# A helical minibinder against a Nocardia C40 family peptidase

The starting design was a 93-residue minibinder that laid its first two helices against a C40 family peptidase from Nocardia. All structures and binding effects here are model predictions, and experiments might show something different.

Target sequence: MAEFLATAGVNLAETLNEVGSSSGSAEFPLPIASPRGLAALALATTQVGKPYQWGGNGPHAWDCSGLVQWAYRQVGIKLPRTTWEQAKVGIPVAFIGLAPGDVVVLNRDGSHVGIYAGMGQILNAYDWGVPVGLTPLREFNIYAIRRFF

Starting binder sequence: ELSFADFVSGFVLFLARRRNREAARAFAKFVKLYANGGSAEEYEALFARNGLSFDKDRRGESFEEFFARLGRDDGDPNADYFAEFARRFLAQQ

Structure prediction before any mutation:
Amino acid sequence: MAEFLATAGVNLAETLNEVGSSSGSAEFPLPIASPRGLAALALATTQVGKPYQWGGNGPHAWDCSGLVQWAYRQVGIKLPRTTWEQAKVGIPVAFIGLAPGDVVVLNRDGSHVGIYAGMGQILNAYDWGVPVGLTPLREFNIYAIRRFF
Amino acid sequence: ELSFADFVSGFVLFLARRRNREAARAFAKFVKLYANGGSAEEYEALFARNGLSFDKDRRGESFEEFFARLGRDDGDPNADYFAEFARRFLAQQ
């Protein structure tokens, strides 16, 4: 039991302690994925294969920001409804610090959003005729990256 | 060294490509419990509901075996890679 719990639980206290003790090397203190962001990513994955619908709020169909809003709500984080408002909340993240679970607002005008799934992939409700799923991040310009704790 | 974030990413990518929503729901419950700092009792209850066991002497599949099996179960040419990824990550924790 104890070794499995240690396996399942990342040592967050140890991580925070190391950040506090290595102040000289802490120019970039937060390259770590958020646990609630990881949970939101996993929750959004439960919706793969569902259709896109403009204005969709689930449970049967989604638009891009509706899916992200729902996923984060499941972990106790209330996001605003639109991509542009989602781009303005949470902690801003530079591209080099991008981590799974981050909310990535996309296109030059900020008109799209998904959850970063790692390995260059975005989990998103992309567009009509495209079921919820993975899309390469490189298909988009990045407007904003936001992390929530 | 593999992080928990790498593990979640690997399994999310695998599950999403297969559109395996049932497995994704089980995995999401685990990651949500992790995010909330779940107790030993909560992990045991989650495992029992999914036919899994914490204890080597109990009947059921270990958590490591469960995720490795999900990586193997569909004839995807990458399934063995995801099973090995899961085994290595869980063995390191």

The site centered on a target helix running from P35 to Q47. On binder helix 1, F4, A5 and V8 gathered around target L38, and V12 met L41 and T45. Binder S9 lay against target P100 and hydrogen-bonded to the backbone of A117, while binder L13 reached M119, Q121 and L134. Helix 2 followed the target helix, from binder R21, hydrogen-bonded to the backbone of V48, through A24, A28 and V31 to A35.

Each mutant was built on the best design so far, called the current lead, and compared with it. Substitutions always refer to the binder.

## R25E + E64L

R25, in helix 2, rested against target T46, while E64, in helix 4, had no lasting target contact. This pair of substitutions in the binder was predicted to strengthen binding, and the mutant became the current lead.

E25 still met T46, and L64 stayed off the target. The binder settled differently: its V12 reached target A42, and its R21 gained a hydrogen bond to the T46 backbone while giving up some packing. Reversing the charge at 25 may have helped position neighboring side chains, but neither substitution was tested alone.

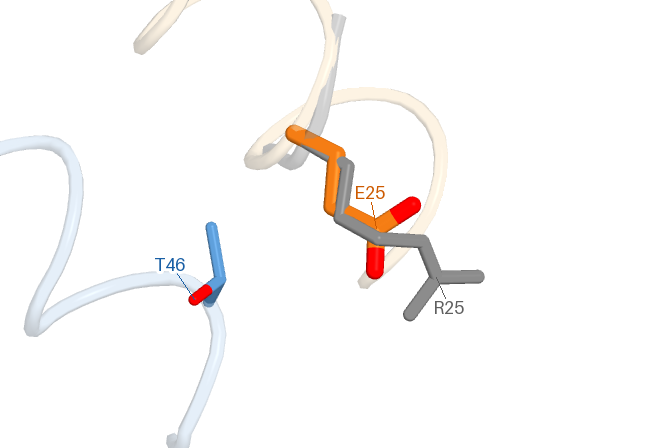
R25E beside target T46, with the old binder overlaid on the new pose; in the close-ups the old side chain is gray, the new one orange and target residues blue. Throughout, dashed lines are the polar contacts of just the one model drawn; a bond that most other predictions lack is treated as absent in the text.

## A28W + D76I

Binder A28 sat against target A42 and L43, and the loop residue D76 made no stable contact. The combination strongly disfavored binding in the prediction and was dropped.

W28 reached target A39 and Q74 as well as A42 and L43, and the binder moved; I76 remained clear of the target. An indole probably needs more room than these closely spaced helices allow. Touching more residues need not mean fitting better.

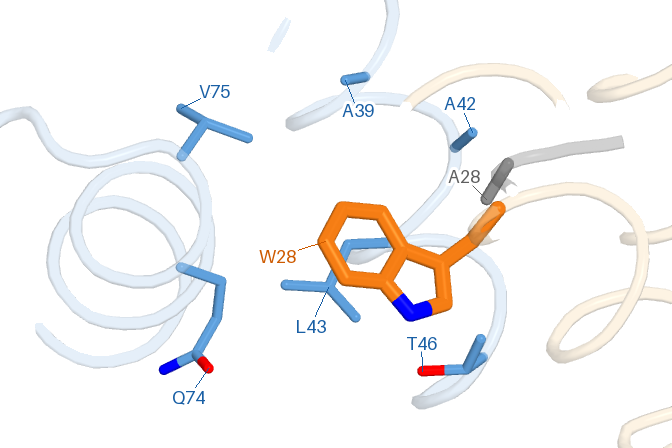
A28W among target A39, A42, L43, T46, Q74 and V75.

## V8I + A28S

V8, in helix 1, touched target L38, and A28 touched A42 and L43. All told, the V8I + A28S mutant was expected to bind more weakly, so the lead stood.

Both new side chains kept those partners, but the binder repositioned and its V12 lost target A42. Serine brings a hydroxyl to a nonpolar patch, and isoleucine adds bulk beside L38. Either could have been responsible.

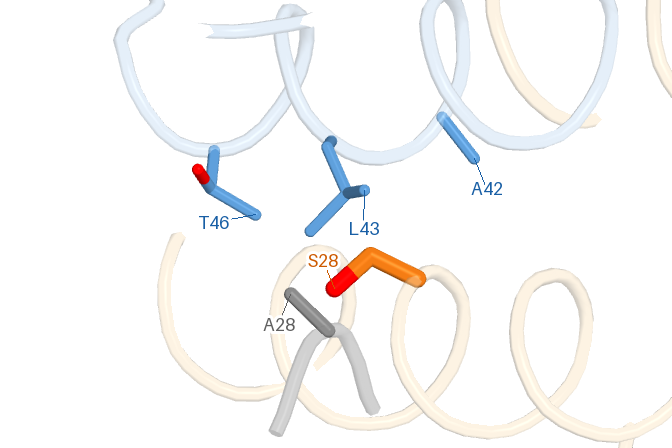
A28S with target A42, L43 and T46.

## A5D + S9V + A24R + Y34F

Binder A5 contacted target L38, S9 met P100 and bonded to A117, and A24 lay against T45 and T46. Y34 had no regular partner. Together these substitutions weakened predicted binding and were not kept.

D5 added target A33, and R24 hydrogen-bonded to the backbone of T45 and V48; F34 stayed uninvolved. V9 touched P100, A117 and G118 but could not donate the serine's hydrogen bond. In the altered pose, binder V12 and A16 lost target A42 and L134. The new bonds apparently did not repay these losses, or the cost of a charge beside L38.

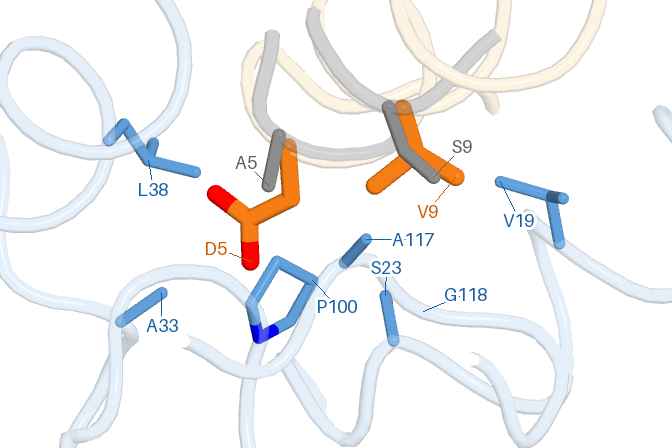
S9V and A5D with nearby target residues, including A33, L38, P100, A117 and G118.

## E1A + D6N + V8S + V31N

Binder E1 had no persistent contact, and D6 touched target V19. V8 met target L38, while V31 spanned L38, A39 and A42. This set heavily disfavored modelled binding and was discarded.

No reliable placement of the binder emerged, so there were no new contacts to read. A plausible cause was the replacement of both valines with polar residues, which are costly to bury against a hydrophobic surface.

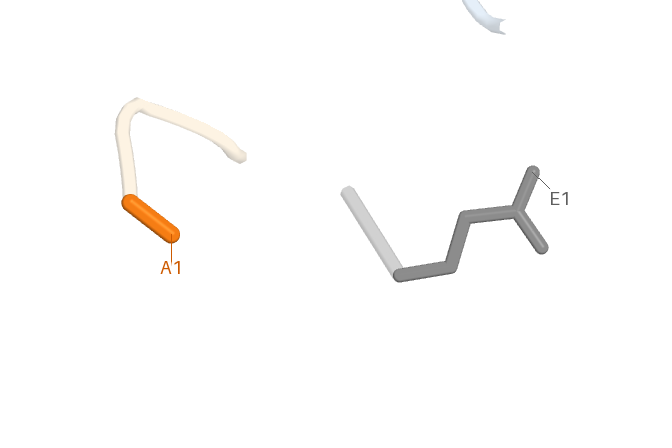
E1A, with the mutant overlaid on the earlier pose and no target residue near enough to draw.

## S9A + L13Q + G75D + A79G

Binder S9 engaged target P100 and A117, and L13 lay across M119, Q121 and L134. G75, in a loop, and A79, in helix 5, had no lasting contacts. Overall, this mutant was computed to bind more weakly, leaving the lead unchanged.

A9 kept P100 but lost the hydrogen bond. Q13 retained the leucine's partners and bonded to the backbone of A117 and G118, as the binder adjusted its position. Those bonds may not have offset the loss of the serine hydroxyl and the greasy leucine. Glycine at 79 might also have loosened its helix.

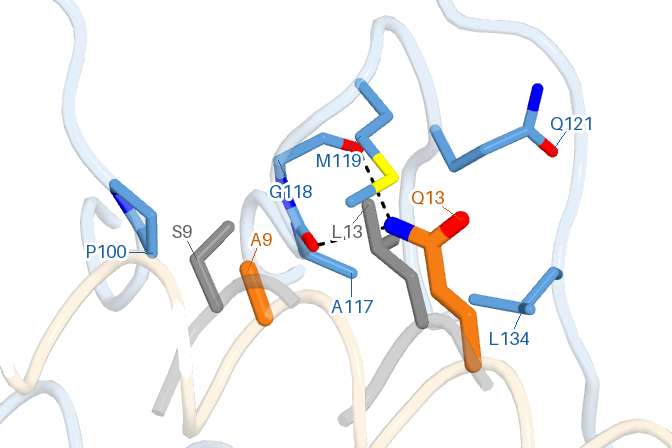
L13Q and S9A with target P100, A117, G118, M119, Q121 and L134, the old binder overlaid on the new pose.

## S9Q + L13V + A28G + K32N

Besides S9 and L13, with the partners just described, this mutant altered A28, beside target A42 and L43, and K32, bonded to the Q74 backbone. These substitutions were predicted to weaken binding greatly and were set aside.

Q9 touched P100, G118 and M119 without bonding to A117. V13 kept only L134, G28 scarcely reached its partners, and N32 met A39 in place of Q74. Lost packing and lost hydrogen bonds on both helices probably added up.

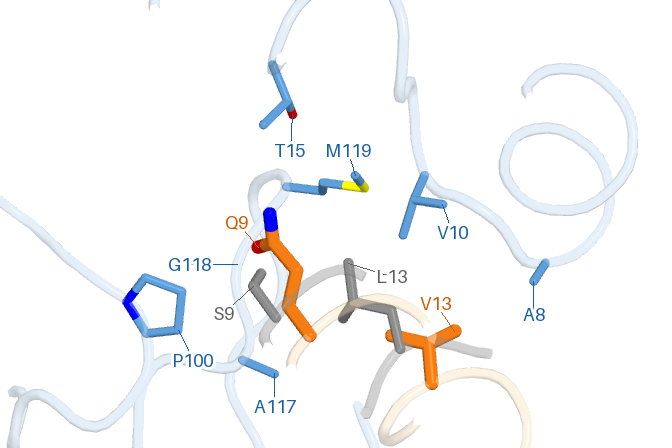
L13V and S9Q with surrounding target residues, including P100, A117, G118 and M119.

## S9Q + R17K + E25Q + Y81W

Binder S9 held its bond to target A117, and R17 grazed several target residues, including Q121 and L134. E25 met target T46, and Y81 met M1. In the model, this group strongly disfavored binding, and it was not adopted.

Q9 touched P100 and G118, again without the hydrogen bond, and the binder sat differently. Q25 kept T46, whereas K17 and W81 had no stable partners. Glutamine may be too long for position 9, although its effect was not isolated.

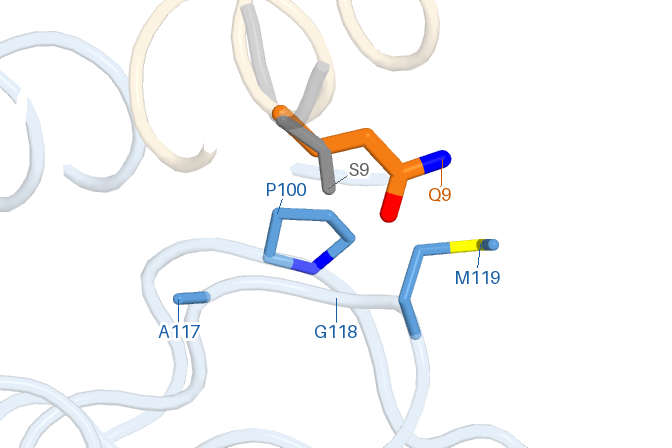
S9Q beside target P100, A117, G118 and M119.

## S9F + A24N

Both original residues were small and close to the target, S9 against P100 and A117, and A24 against T45 and T46. All told, the mutant was predicted to bind far more weakly, and the lead remained.

The model could not settle on a convincing complex. Phenylalanine likely crowded the serine's niche while removing its hydroxyl, and asparagine may have added strain at the second site.

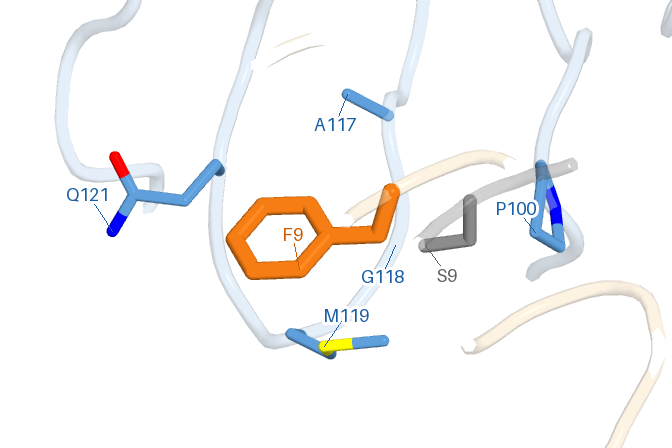
S9F near target P100, A117, G118, M119 and Q121, with the mutant overlaid on the earlier pose.

## A35V + G60R

Binder A35, in helix 2, touched target P35, while G60, in helix 4, had no lasting contact. These two substitutions strengthened computed binding, and the mutant became the current lead.

V35 stayed against P35, and R60 did not engage the target. Binder K32 gained target L43, although V12 lost A42 and V31 lost L38. Valine may cover the proline ring more fully, and replacing a glycine may steady helix 4. The credit could not be divided.

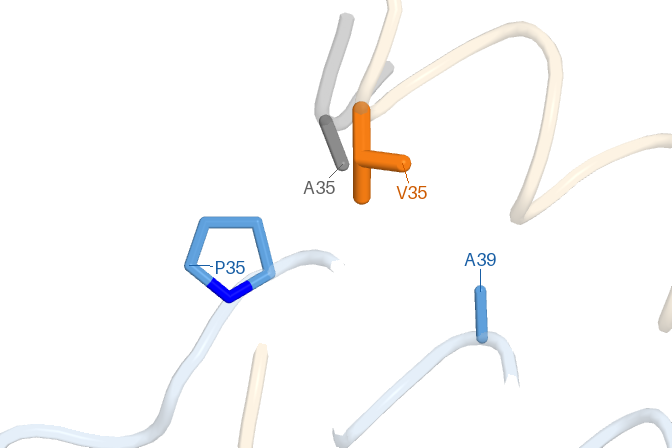
A35V with target P35 and A39.

## N36S + A83L

Neither N36, in helix 2, nor A83, in helix 5, contacted the target consistently. The pair had an essentially neutral influence on predicted binding and was not carried forward.

The replacements also stayed clear, and only a contact between binder L2 and target M1 appeared. These positions seemed tolerant of the changes.

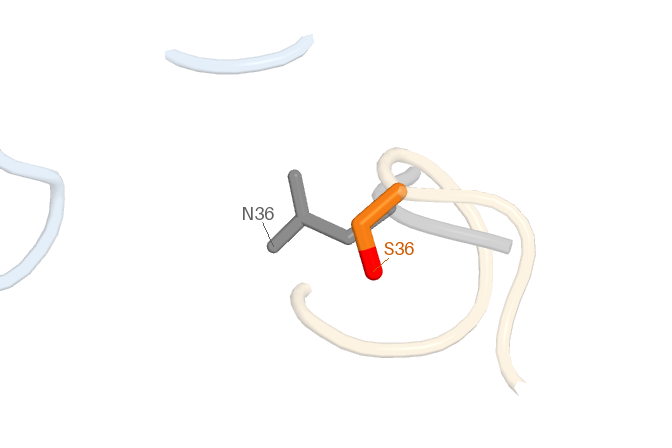
N36S, with no target residue close enough to draw.

## D6E + G10P + F82L + F85L

In the current lead, D6 and G10 of helix 1 and F82 of helix 5 lacked stable target contacts, and F85 only brushed target L5. Taken together, the mutant was expected to bind more strongly, and it became the current lead.

None of the new residues held a target contact, though binder V12 regained target A42. The contacts did not explain the gain well. An indirect effect on the binder's shape was possible, but proline usually disrupts helices, so G10P offered no general rule.

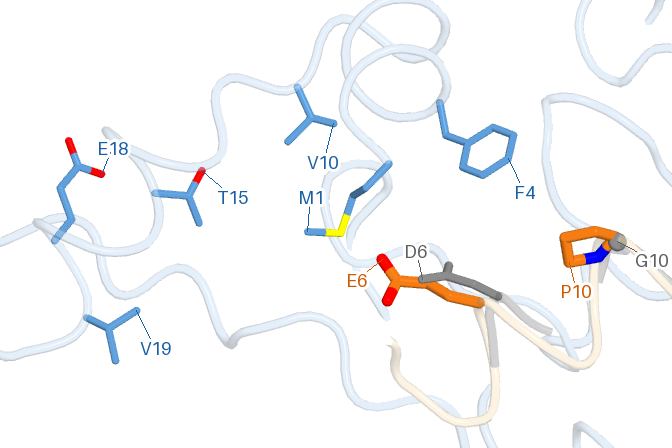
D6E and G10P with target M1, F4, V10, T15, E18 and V19.

## F4H + F27W

Binder F4 leaned on target L38, and F27 made marginal contact with A42. Exchanging these rings weakened predicted binding, so the lead was retained.

H4 only skimmed L38, W27 remained marginal at A42, and binder P77 picked up target M1. The smaller, more polar histidine probably covered the leucine less well, though tryptophan could also have disturbed the binder's own packing.

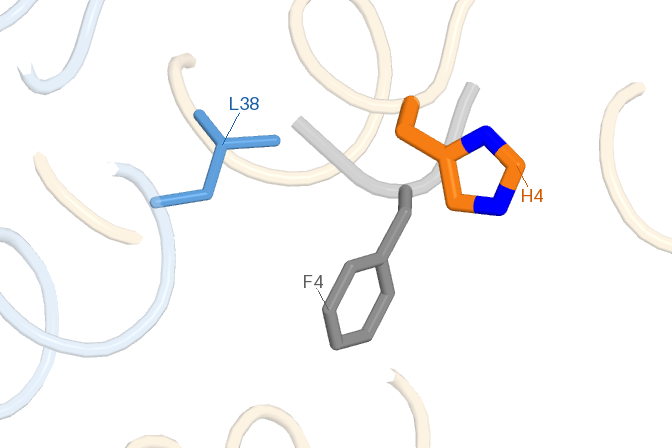
F4H beside target L38.

## E1D + S9D

Binder E1 had no regular partner, while S9 met target P100 and bonded to A117. The pair disfavored modelled binding and was dropped.

D1 stayed free. D9 touched P100 and G118 without the hydrogen bond, and binder A5 lost its contact with P100. Because E1D was conservative and off the interface, S9D was the likelier cause: a charged carboxylate cannot replace a hydroxyl as a donor.

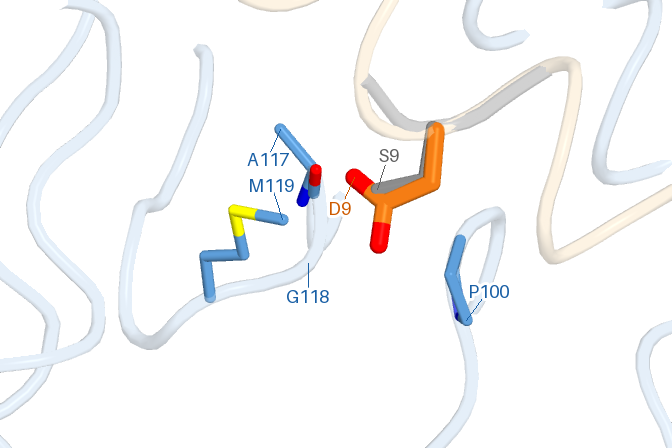
S9D with target P100, A117, G118 and M119, the old binder overlaid on the new pose.

## E1P + S9N + R17K + R21K

Binder E1 was unengaged, S9 bonded to target A117, and R17 rested on L134. R21 bonded to the backbone of target T46 and V48 and lay against K50. On balance, this mutant was predicted to bind more weakly and was not kept.

P1 made no contact, and N9 preserved both P100 and the A117 bond. K17 left L134, while K21 lost the backbone bonds and placed its positive charge near target K50. Binder A5 and A24 also lost target P100 and T45. Lysine probably could not reproduce arginine's spread of donors, and keeping the bond at position 9 was not enough.

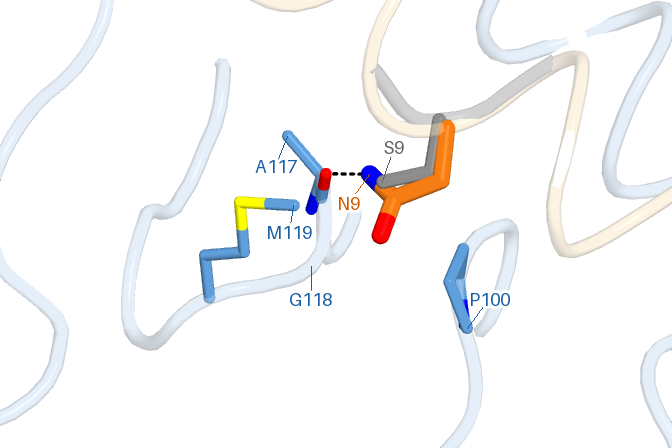
S9N with target P100, A117, G118 and M119, the old binder overlaid on the new pose.

## A16S + E25D

Binder A16 touched target L134, and E25 touched T46. These substitutions left predicted binding about as it was, and the lead stayed in place.

S16 kept L134, while the shorter D25 hardly reached T46. Binder V12 lost target A42 and T45, and F27 moved against A42. That trade may have balanced out, and close packing at position 25 appeared dispensable.

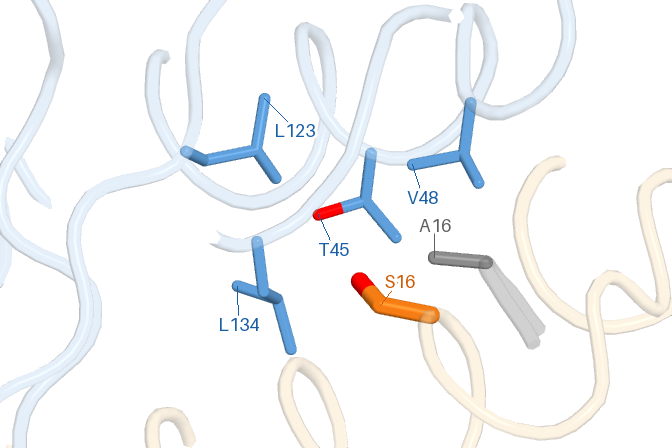
A16S with target T45, V48, L123 and L134.

## The resulting design

The best design carried D6E + G10P + R25E + A35V + G60R + E64L + F82L + F85L. It was predicted to bind far better than the start, with a confidently modelled interface. Of the changed positions, only 25 and 35 touched the target in this complex, so part of the gain may have been indirect.

Final binder sequence: ELSFAEFVSPFVLFLARRRNREAAEAFAKFVKLYVNGGSAEEYEALFARNGLSFDKDRRRESFLEFFARLGRDDGDPNADYLAELARRFLAQQ

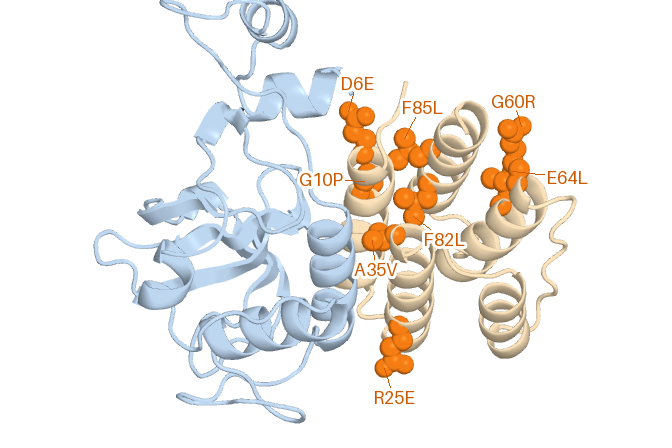
The whole final complex, with the target pale blue, the binder pale orange and side chains that differ from the start as orange spheres.

## What this target wants from a binder

The predictions favored nonpolar side chains along the target helix: binder F4, A5 and V8 around L38, V12 against L41, A42 and T45, V31 over A39 and A42, and V35 on P35. Binder L13 supplied similar cover for target M119 and L134. Where the helices came close, at binder positions 24 and 28, alanine was favored; larger, more polar and smaller replacements at 28 all accompanied weaker predicted binding.

The favored polar contacts went to the target backbone, from binder S9 to A117, R21 to T46 and V48, and K32 to Q74. Every mutant that replaced S9 fared worse, though each carried other substitutions. An acidic residue suited position 25, and either alanine or serine was tolerated at 16.

The predictions argued against polar residues on the hydrophobic patches, bulky rings at 9 or 28, and lysine at 21 beside target K50. They favored preserving this close fit, since new contacts often failed to compensate for disturbing it.